# Two helices on a PadR domain: a walk along the interface

## How the starting design sits

Our target today is the N-terminal domain of a bacterial PadR-family transcription regulator, a family known for DNA-binding repressors. Here is its chain.

Target sequence: MTPLTPAAFALLLALTEGEQHGYRLIADVERLTGGTLVLGPGTLYRTLQRLRVDGMVEESGTDEEAVRADRRAERRRSYRITPTGSRAVRDEARRLANLLSSETARAVLRSDERGER

The binder is a 64-residue minibinder, and this is where we begin.

Starting design: QSLEEIIEEFQDEFFDLFEENMDEIDELLEDDDDDDEFEDIREDIIEAFDEIFFALRERKKALQ

The two are predicted to dock like this:
């Protein structure tokens, strides 16, 4: 019901593809949005924390003992979307799809194409 | 290998450290819900990290 910010929506959408490390989500969001949204790491951290508080994402766990031999994996934590997050992203995607199917939105898109006459 | 790959790997590892340290800071200070100085410092750190990231991104663009 509550609208998602663009960053929150893109992050949840990225996590529907599978759990992922935090920093890697910057690249996922840029890819999914065609380059129009590039999150800074501070903004990423803030957004992930809010989504955790709202119950939409959770940490997949960090096993520091199991990855002690691999220094790069020592500090990595993964995030995954929860059922609550999945519902939120589906609701927001449907809301956006309804807006895009409106006659007003279609007229905006066709005016760009017809301007090439 | 490439300078771009080195920078990206550094940023990935630095983010892991940032995340861990910010969680510790937030945990240690969560007992004081009226601390405006804490909120200001926290926001300053977050903004500085973003500024560094976007500055490096611009430098990587110049490398093509």
């Amino acid at each position: 019901m509550t609208p998602l910010t663009p960053a929150a929506f893109a992050l949840l959408l990225a996590l529907t593809e599978g759990e992922q490390h935090g920093y890697r989500l910057i690249a996922d969001v840029e890819r999914l949005t065609g380059g129009t949204l590039v999150l800074g790491p501070g903004t990423l951290y803030r957004t992930l924390q809010r989504l955790r508080v709202d119950g939409m994402v959770e940490e997949s766990g960090t096993d520091e003992e199991a990855v002690r031999a691999d220094r790069r994996a020592e500090r990595r934590r993964s995030y995954r979307i929860t059922p609550t997050g999945s519902r939120a992203v589906r609701d927001e995607a449907r809301r956006l799809a309804n807006l895009l199917s409106s006659e007003t939105a279609r007229a905006v898109l066709r005016s760009d194409e017809r301007g090439e006459r | 290998q490439s300078l771009e790959e080195i920078i990206e790997e550094f940023q990935d590892e630095f983010f892991d450290l940032f995340e861990e340290n910010m969680d510790e800071i937030d945990e240690l200070l969560e007992d004081d819900d009226d601390d405006d100085e804490f909120e200001d410092i926290r926001e300053d750190i977050i903004e500085a990290f973003d500024e560094i990231f976007f500055a490096l991104r611009e430098r990587k663009k110049a490398l093509q």

Everything I tell you about structures and outcomes is computed; nobody has measured any of it at the bench.

Two binder helices lie on the target. Helix 1 runs its phenylalanines, F15 and F18, over target residues such as Y23, P41, L44 and Y45, while its acids D12, D16, E19 and D23 face the target arginines R24, R76 and R77. Helix 2 covers the target's V38 to T43 stretch. There F53 and F54 supply greasy contact, D50 hydrogen-bonds to G42 and T43, and R57 pairs with the target's E30. Each mutant is compared with the parent sequence, meaning the best design so far. Try guessing each outcome before I give it.

## Helix 2 over the G40 to T43 stretch

We start with D50E + R57Q, both on helix 2. Once assessed, this binder is predicted to underperform the parent sequence, which stays as it is. D50 packs on G40 and G42 and hydrogen-bonds to the backbone of G42 and T43, and to T43's side chain. E50 keeps only the bond to G42's backbone and packs on P41 instead. Q57 finds no steady partner, where R57 had a salt bridge to the target's E30. Glutamine carries no charge to answer E30, which may be part of the cost, but the two mutations can't be separated.

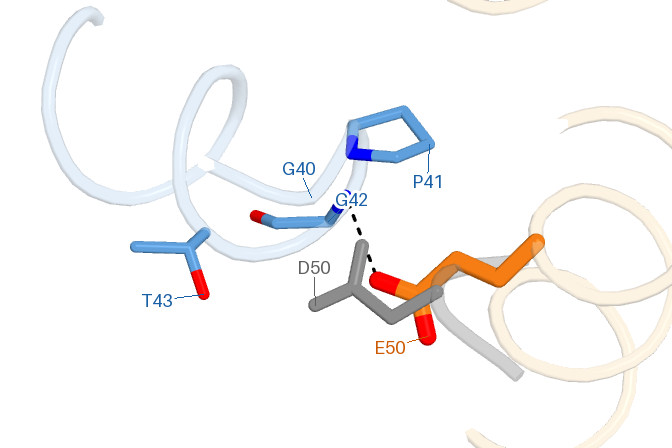
Close-up of D50E beside target residues G40, P41, G42 and T43, with the old side chain in gray, the new one in orange and the target in blue. The close-ups each come from a single predicted structure, whose polar contacts are dashed; a bond that most other predictions lack is treated as absent in the text.

Next comes D12L + I46Y, one mutation on each helix. With this pair, the predicted affinity of the binder for the target stays about where it was, so the parent sequence is kept. L12 still packs on Y23 but gives up D12's salt bridges to R24 and R76. Y46 holds on to G42 and adds contact with the target's Y45 and R46. Perhaps the larger aromatic contact at 46 offsets the charge lost at 12.

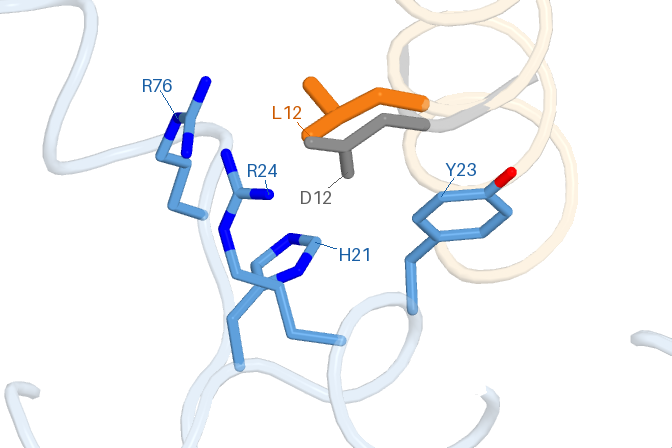
Close-up of D12L with target residues H21, Y23, R24 and R76.

Now I46V + F53P, both on helix 2. This variant binds the target much worse, according to the prediction, and we return to the parent sequence. There, I46 packs on G42, and F53 reaches Y23, I26, G40 and P41. The mutant's modelled placement is too uncertain to read contacts from. Proline fits poorly inside a helix, so P53 is a plausible culprit, though V46 came along with it.

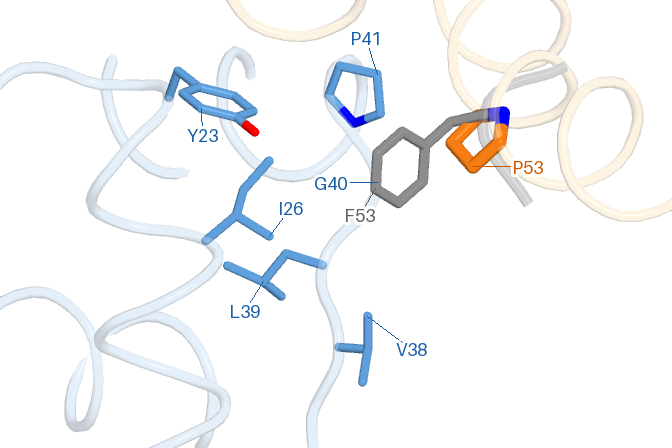
Close-up of F53P with target residues Y23, I26, V38, L39, G40 and P41.

The next mutant is Q11R + I46A. Predicted binding of the target deteriorates badly, and the parent sequence is unchanged. Q11 on helix 1 packs on Y23, and I46 on helix 2 packs on G42; neither replacement can be placed reliably. Alanine offers less greasy surface than isoleucine, which may contribute, but nothing here tells us how much belongs to R11.

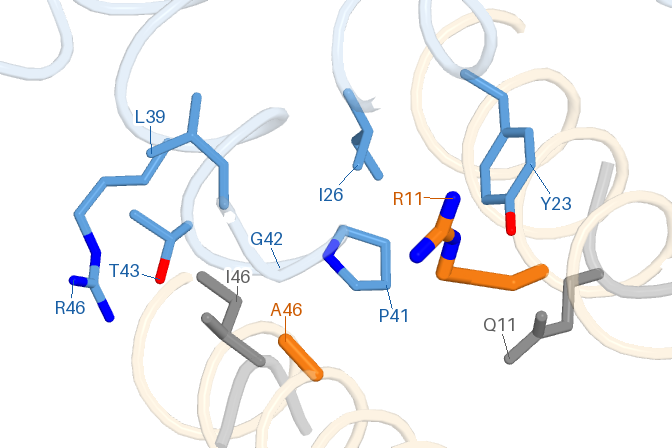
Close-up of Q11R and I46A laid onto the earlier design's pose, with target residues Y23, I26, L39, P41, G42, T43 and R46.

## Along helix 1, from Y23 to Y45

Staying on helix 1, take E8Q + D26S. Assessed the same way, the binder is expected to fall far behind the parent sequence, so neither mutation is carried forward. E8 only grazes Y23, while D26, much further along, hydrogen-bonds to Y45. The model gives no dependable contacts for Q8 or S26. Both mutations remove a negative charge from a binder that faces several arginines, and that may hurt.

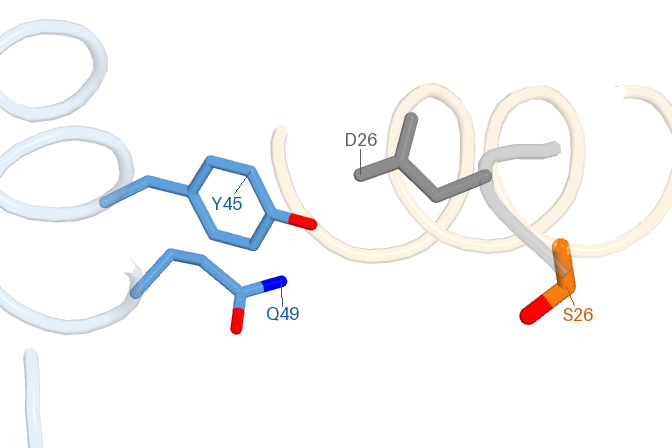
Close-up of D26S laid onto the earlier design's pose, with target residues Y45 and Q49.

Between those two positions sit neighbors F15 and D16, and the mutant is F15M + D16L. With it, predicted affinity for the target falls steeply, and the parent sequence stands. F15 is a hub, packing on G22, Y23, P41 and L44, while D16 forms a salt bridge with R76. The mutant's interface can't be read with confidence. The pair removes an aromatic ring and a charge at once, and either loss could matter.

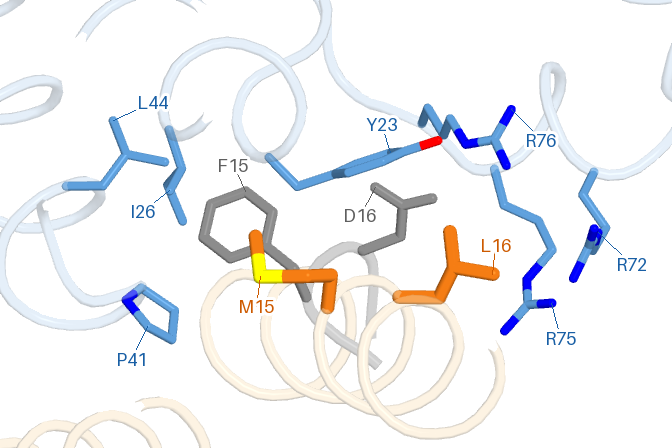
Close-up of F15M and D16L with target residues Y23, I26, P41, L44, R72, R75 and R76.

## Helix 2 between R46 and E30

Back on helix 2, we try I46R + R57Y. This variant probably binds the target worse, by prediction, and the parent sequence holds. The binder's new R46 still packs on G42, but now sits close to the target's own R46. Y57 looks well placed: it hydrogen-bonds to E30 and packs on E30 and V38. Elsewhere F18 gains P41, F49 loses it, and F53 loses Y23. Two like charges side by side are the likelier problem, though the pairing leaves that unproven.

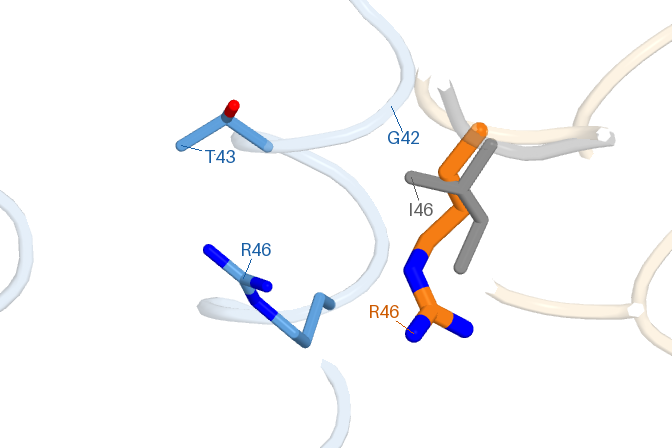
Close-up of I46R with target residues G42, T43 and R46.

The next mutant is E9M + F54M. Predicted binding of the target deteriorates, and we keep the parent sequence. E9, on helix 1, has no steady partner, and M9 merely grazes R72. On helix 2, F54 packs on V38 and G40, whereas M54 keeps only V38. F49 also loses P41, and F53 loses G40. Methionine lacks phenylalanine's aromatic ring, which may be why this patch is covered less well.

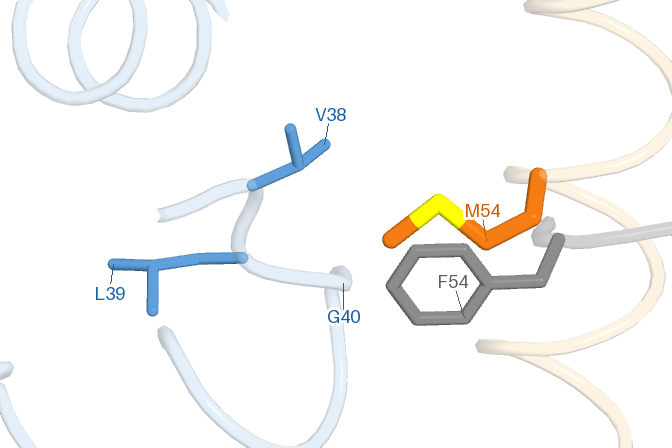
Close-up of F54M with target residues V38, L39 and G40.

Now D12E + I46Q. Assessed against the parent sequence, this binder is predicted to underperform, and it goes no further. E12 keeps Y23 and the salt bridge to R76 but loses the one to R24. Q46 keeps G42 and gains a hydrogen bond to the target's R46, yet E43's salt bridge to that same arginine disappears. Some helix 1 contacts even improve, with F15 reaching I26 and F18 reaching P41. My guess is that the lost charge pairs outweigh these gains.

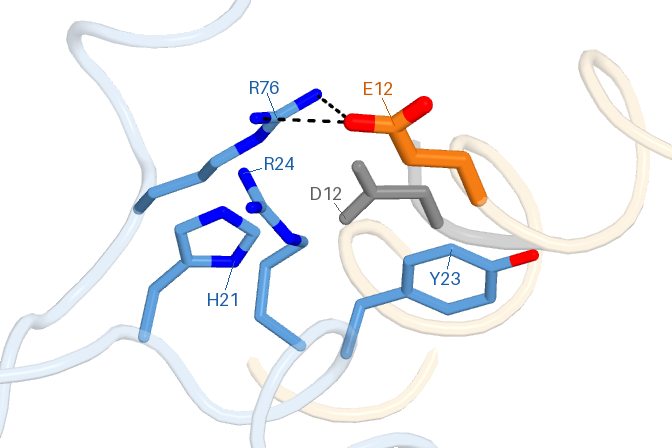
Close-up of D12E with target residues H21, Y23, R24 and R76.

F54 returns in E13K + F54K. With these mutations, the modelled affinity of the binder for the target drops sharply, and the parent sequence remains. E13 has no steady contact to lose, while F54 lies on V38 and G40. No trustworthy contacts emerge for either lysine. A charged lysine is a poor replacement for a ring resting on valine, though K13 also flips a charge and may share the blame.

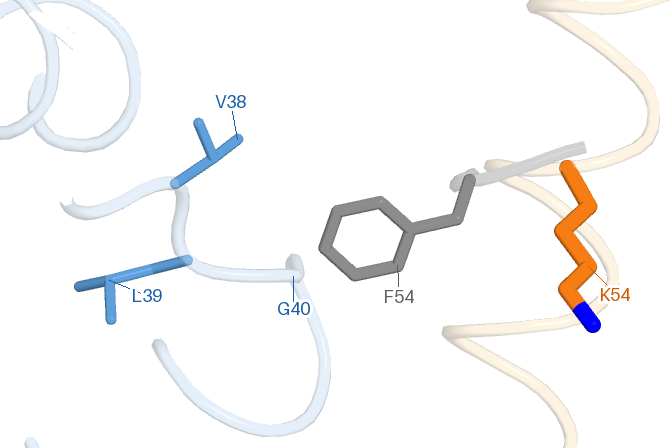
Close-up of F54K laid onto the earlier design's pose, with target residues V38, L39 and G40.

## From Y45 and R77 to E30 and V38

At the Y45 end of helix 1 we have M22I + D23E. This variant probably binds the target worse, the prediction says, so the parent sequence stays. I22 packs on Y45 just as M22 does. E23 keeps the salt bridge to R77 and moves out of the way of the target's acidic E59, but it loses D23's hydrogen bond to Y45. E19 also loses its packing on R77, F49 loses P41 and F53 loses G40. The charge is preserved, so the missing hydrogen bond may be what counts.

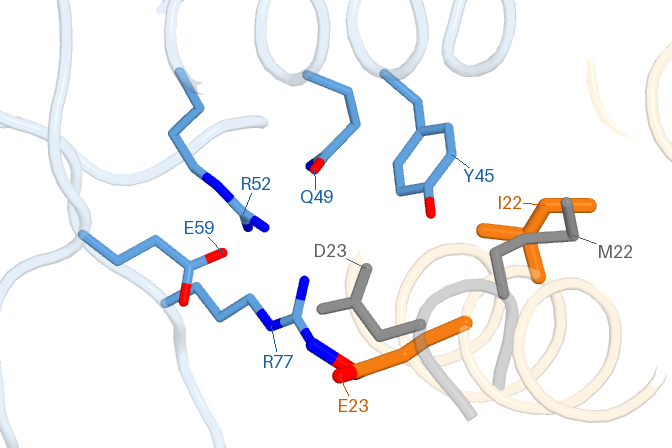
Close-up of M22I and D23E with target residues Y45, Q49, R52, E59 and R77.

Next, E8M + R57V, one on each helix. Predicted binding deteriorates by a wide margin, and the mutant is set aside. M8 brushes R24 instead of Y23. V57 reaches nothing steadily, so both the salt bridge to E30 and the packing on V38 are gone. F49 loses P41, although F18 gains it. Valine has no polar group to offer E30, a likely part of the cost, with the lost acid at 8 another candidate.

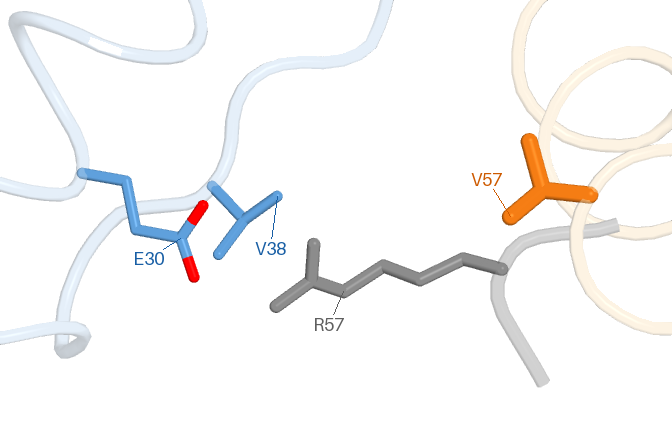
Close-up of R57V with target residues E30 and V38.

Position 57 comes up again in L17M + R57L. Once assessed, the binder is expected to do worse than the parent sequence, which we retain. Residue 17 has no steady target contact before or after. L57 only skims V38 and no longer engages E30, and F53 loses Y23. Leucine, like valine, is greasy without being polar, and that may be what fails beside E30.

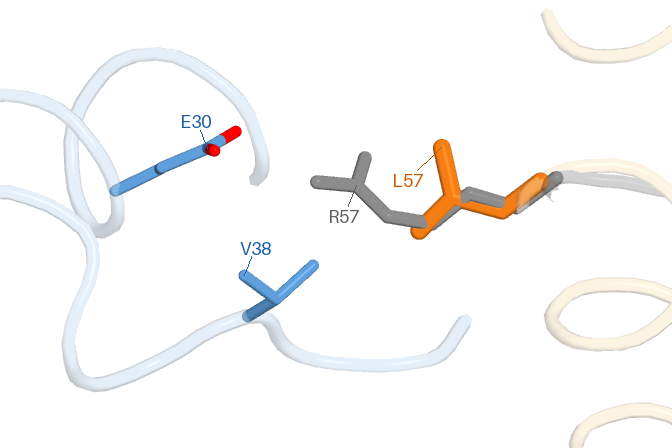
Close-up of R57L with target residues E30 and V38.

Over on helix 1, the mutant is D12E + F15Y. With it, the affinity of the binder for the target is predicted to fall heavily, and the parent sequence is untouched. D12 has its salt bridges to R24 and R76, and F15 has its greasy cluster of G22, Y23, P41 and L44. The mutant can't be placed well enough to say what survives. Tyrosine adds a polar hydroxyl where phenylalanine makes mostly greasy contact, which may be unwelcome.

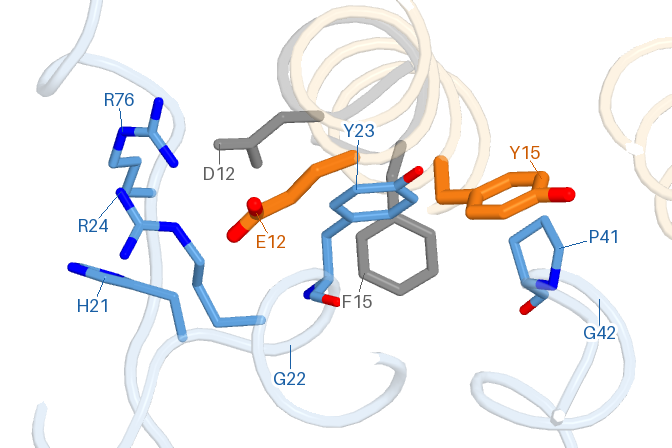
Close-up of D12E and F15Y laid onto the earlier design's pose, with target residues H21, G22, Y23, R24, P41, G42 and R76.

## Around Y23 and P41, and out to both ends

Helix 2 again, with I46M + F53W. This variant probably binds the target better, by prediction, and becomes the new parent sequence. W53 keeps all four of F53's partners: Y23, I26, G40 and P41. M46 stays on G42 and adds Y45. Around them, F15 gains I26, F18 gains P41 and F54 gains L39, while Q11 and E19 loosen their hold. Tryptophan's larger aromatic surface suits this greasy patch, but M46 may deserve some of the credit.

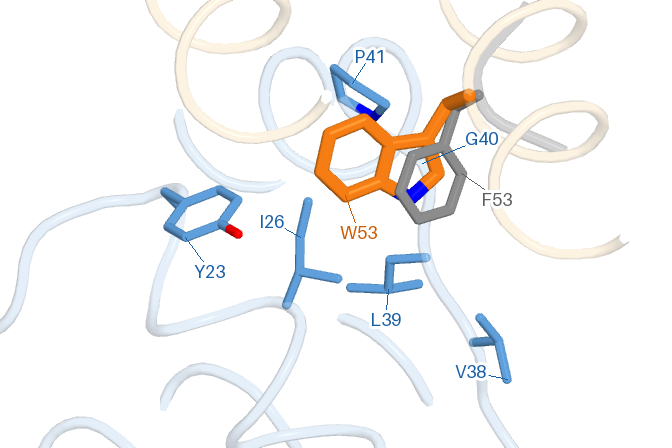
Close-up of F53W with target residues Y23, I26, V38, L39, G40 and P41.

From that new parent we make Q11S + M22N on helix 1. Predicted binding of the target deteriorates severely, and the mutations are dropped. The contacts barely explain it: S11 grazes Y23 just as Q11 does, and N22 still packs on Y45 as M22 does. One possibility is that polar asparagine is a poorer match than methionine for the tyrosine ring.

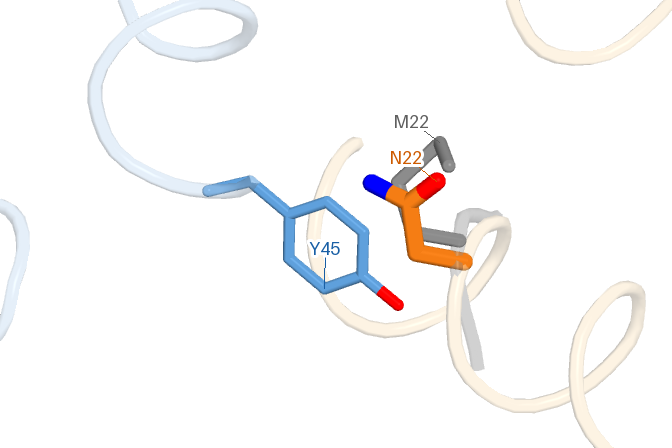
Close-up of M22N with target residue Y45.

Now R42I + D50E, on helix 2. Assessed against the current parent sequence, the binder is predicted to lag far behind, so that parent holds. R42 hydrogen-bonds to the target's Q49, and D50 has its bonds to G42 and T43. The mutant gives no contacts we can rely on. Isoleucine's side chain cannot hydrogen-bond to Q49, and E50 already appeared in an earlier losing pair, so both are suspects.

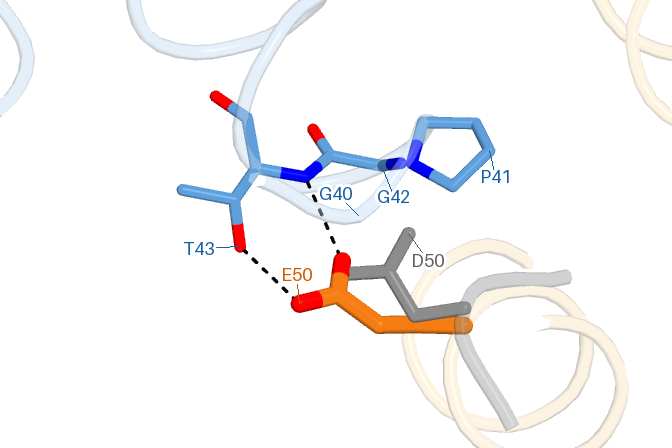
Close-up of D50E with target residues G40, P41, G42 and T43.

Then Q11M + R57Y. With this pair, the predicted affinity of the binder for the target rises, and both mutations are carried forward. M11 still only grazes Y23. Y57 exchanges R57's salt bridge for a hydrogen bond to E30, and packs on both E30 and V38. A side chain that is both aromatic and polar seems to suit this corner. The same tyrosine lost alongside I46R, where the like charges at 46 may have masked its value.

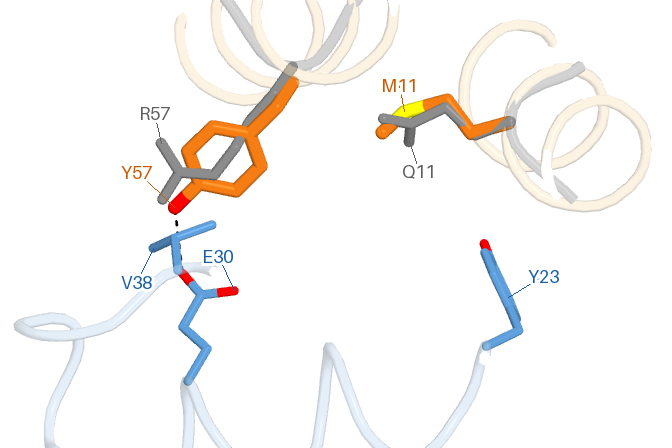
Close-up of Q11M and R57Y with target residues Y23, E30 and V38.

## The finished sequence

That last mutant is the overall best, predicted to bind far better than the starting design. It differs by four mutations: Q11M, I46M, F53W and R57Y.

Final design: QSLEEIIEEFMDEFFDLFEENMDEIDELLEDDDDDDEFEDIREDIMEAFDEIWFALYERKKALQ

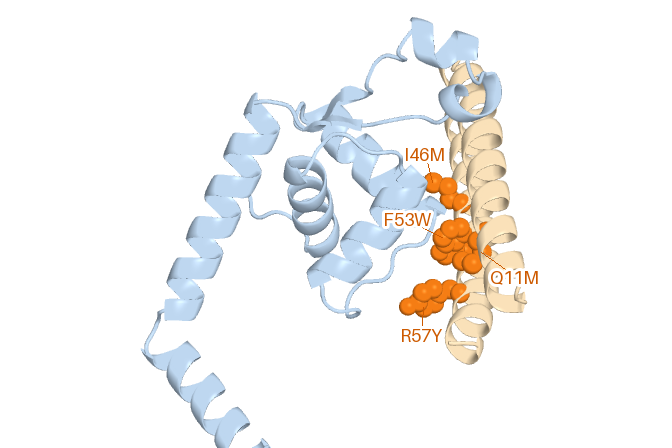
The whole final complex, with the target in pale blue, the binder in pale orange, and the side chains that differ from the start shown as orange spheres.

## What this target wants from a binder

The predictions favor a greasy, aromatic core with acids around it. On helix 1, keep phenylalanine at 15, against Y23, P41 and L44; methionine and tyrosine both lose there, each with a partner mutation. On helix 2, position 53 wants a large aromatic, tryptophan or phenylalanine, and proline looks like a poor idea. Position 54 favors phenylalanine over methionine or lysine.

Around that core, acids at 16 and 23 answer R76 and R77, and E43 pairs with the target's R46. Aspartate at 12 also faces arginine, though leucine there came out level alongside I46Y, so that position may be forgiving. Keep D50 for G42 and T43: glutamate, one carbon longer, sits in two losing pairs.

Position 46 seems to prefer a sizeable, uncharged side chain such as methionine, isoleucine or tyrosine. Avoid arginine, which meets the target's own R46. Position 57 should offer E30 something polar and also cover V38. Tyrosine and arginine manage both, while glutamine, valine and leucine lose their grip.

Since every mutant changes two residues at once, treat these as well-supported leads rather than settled rules.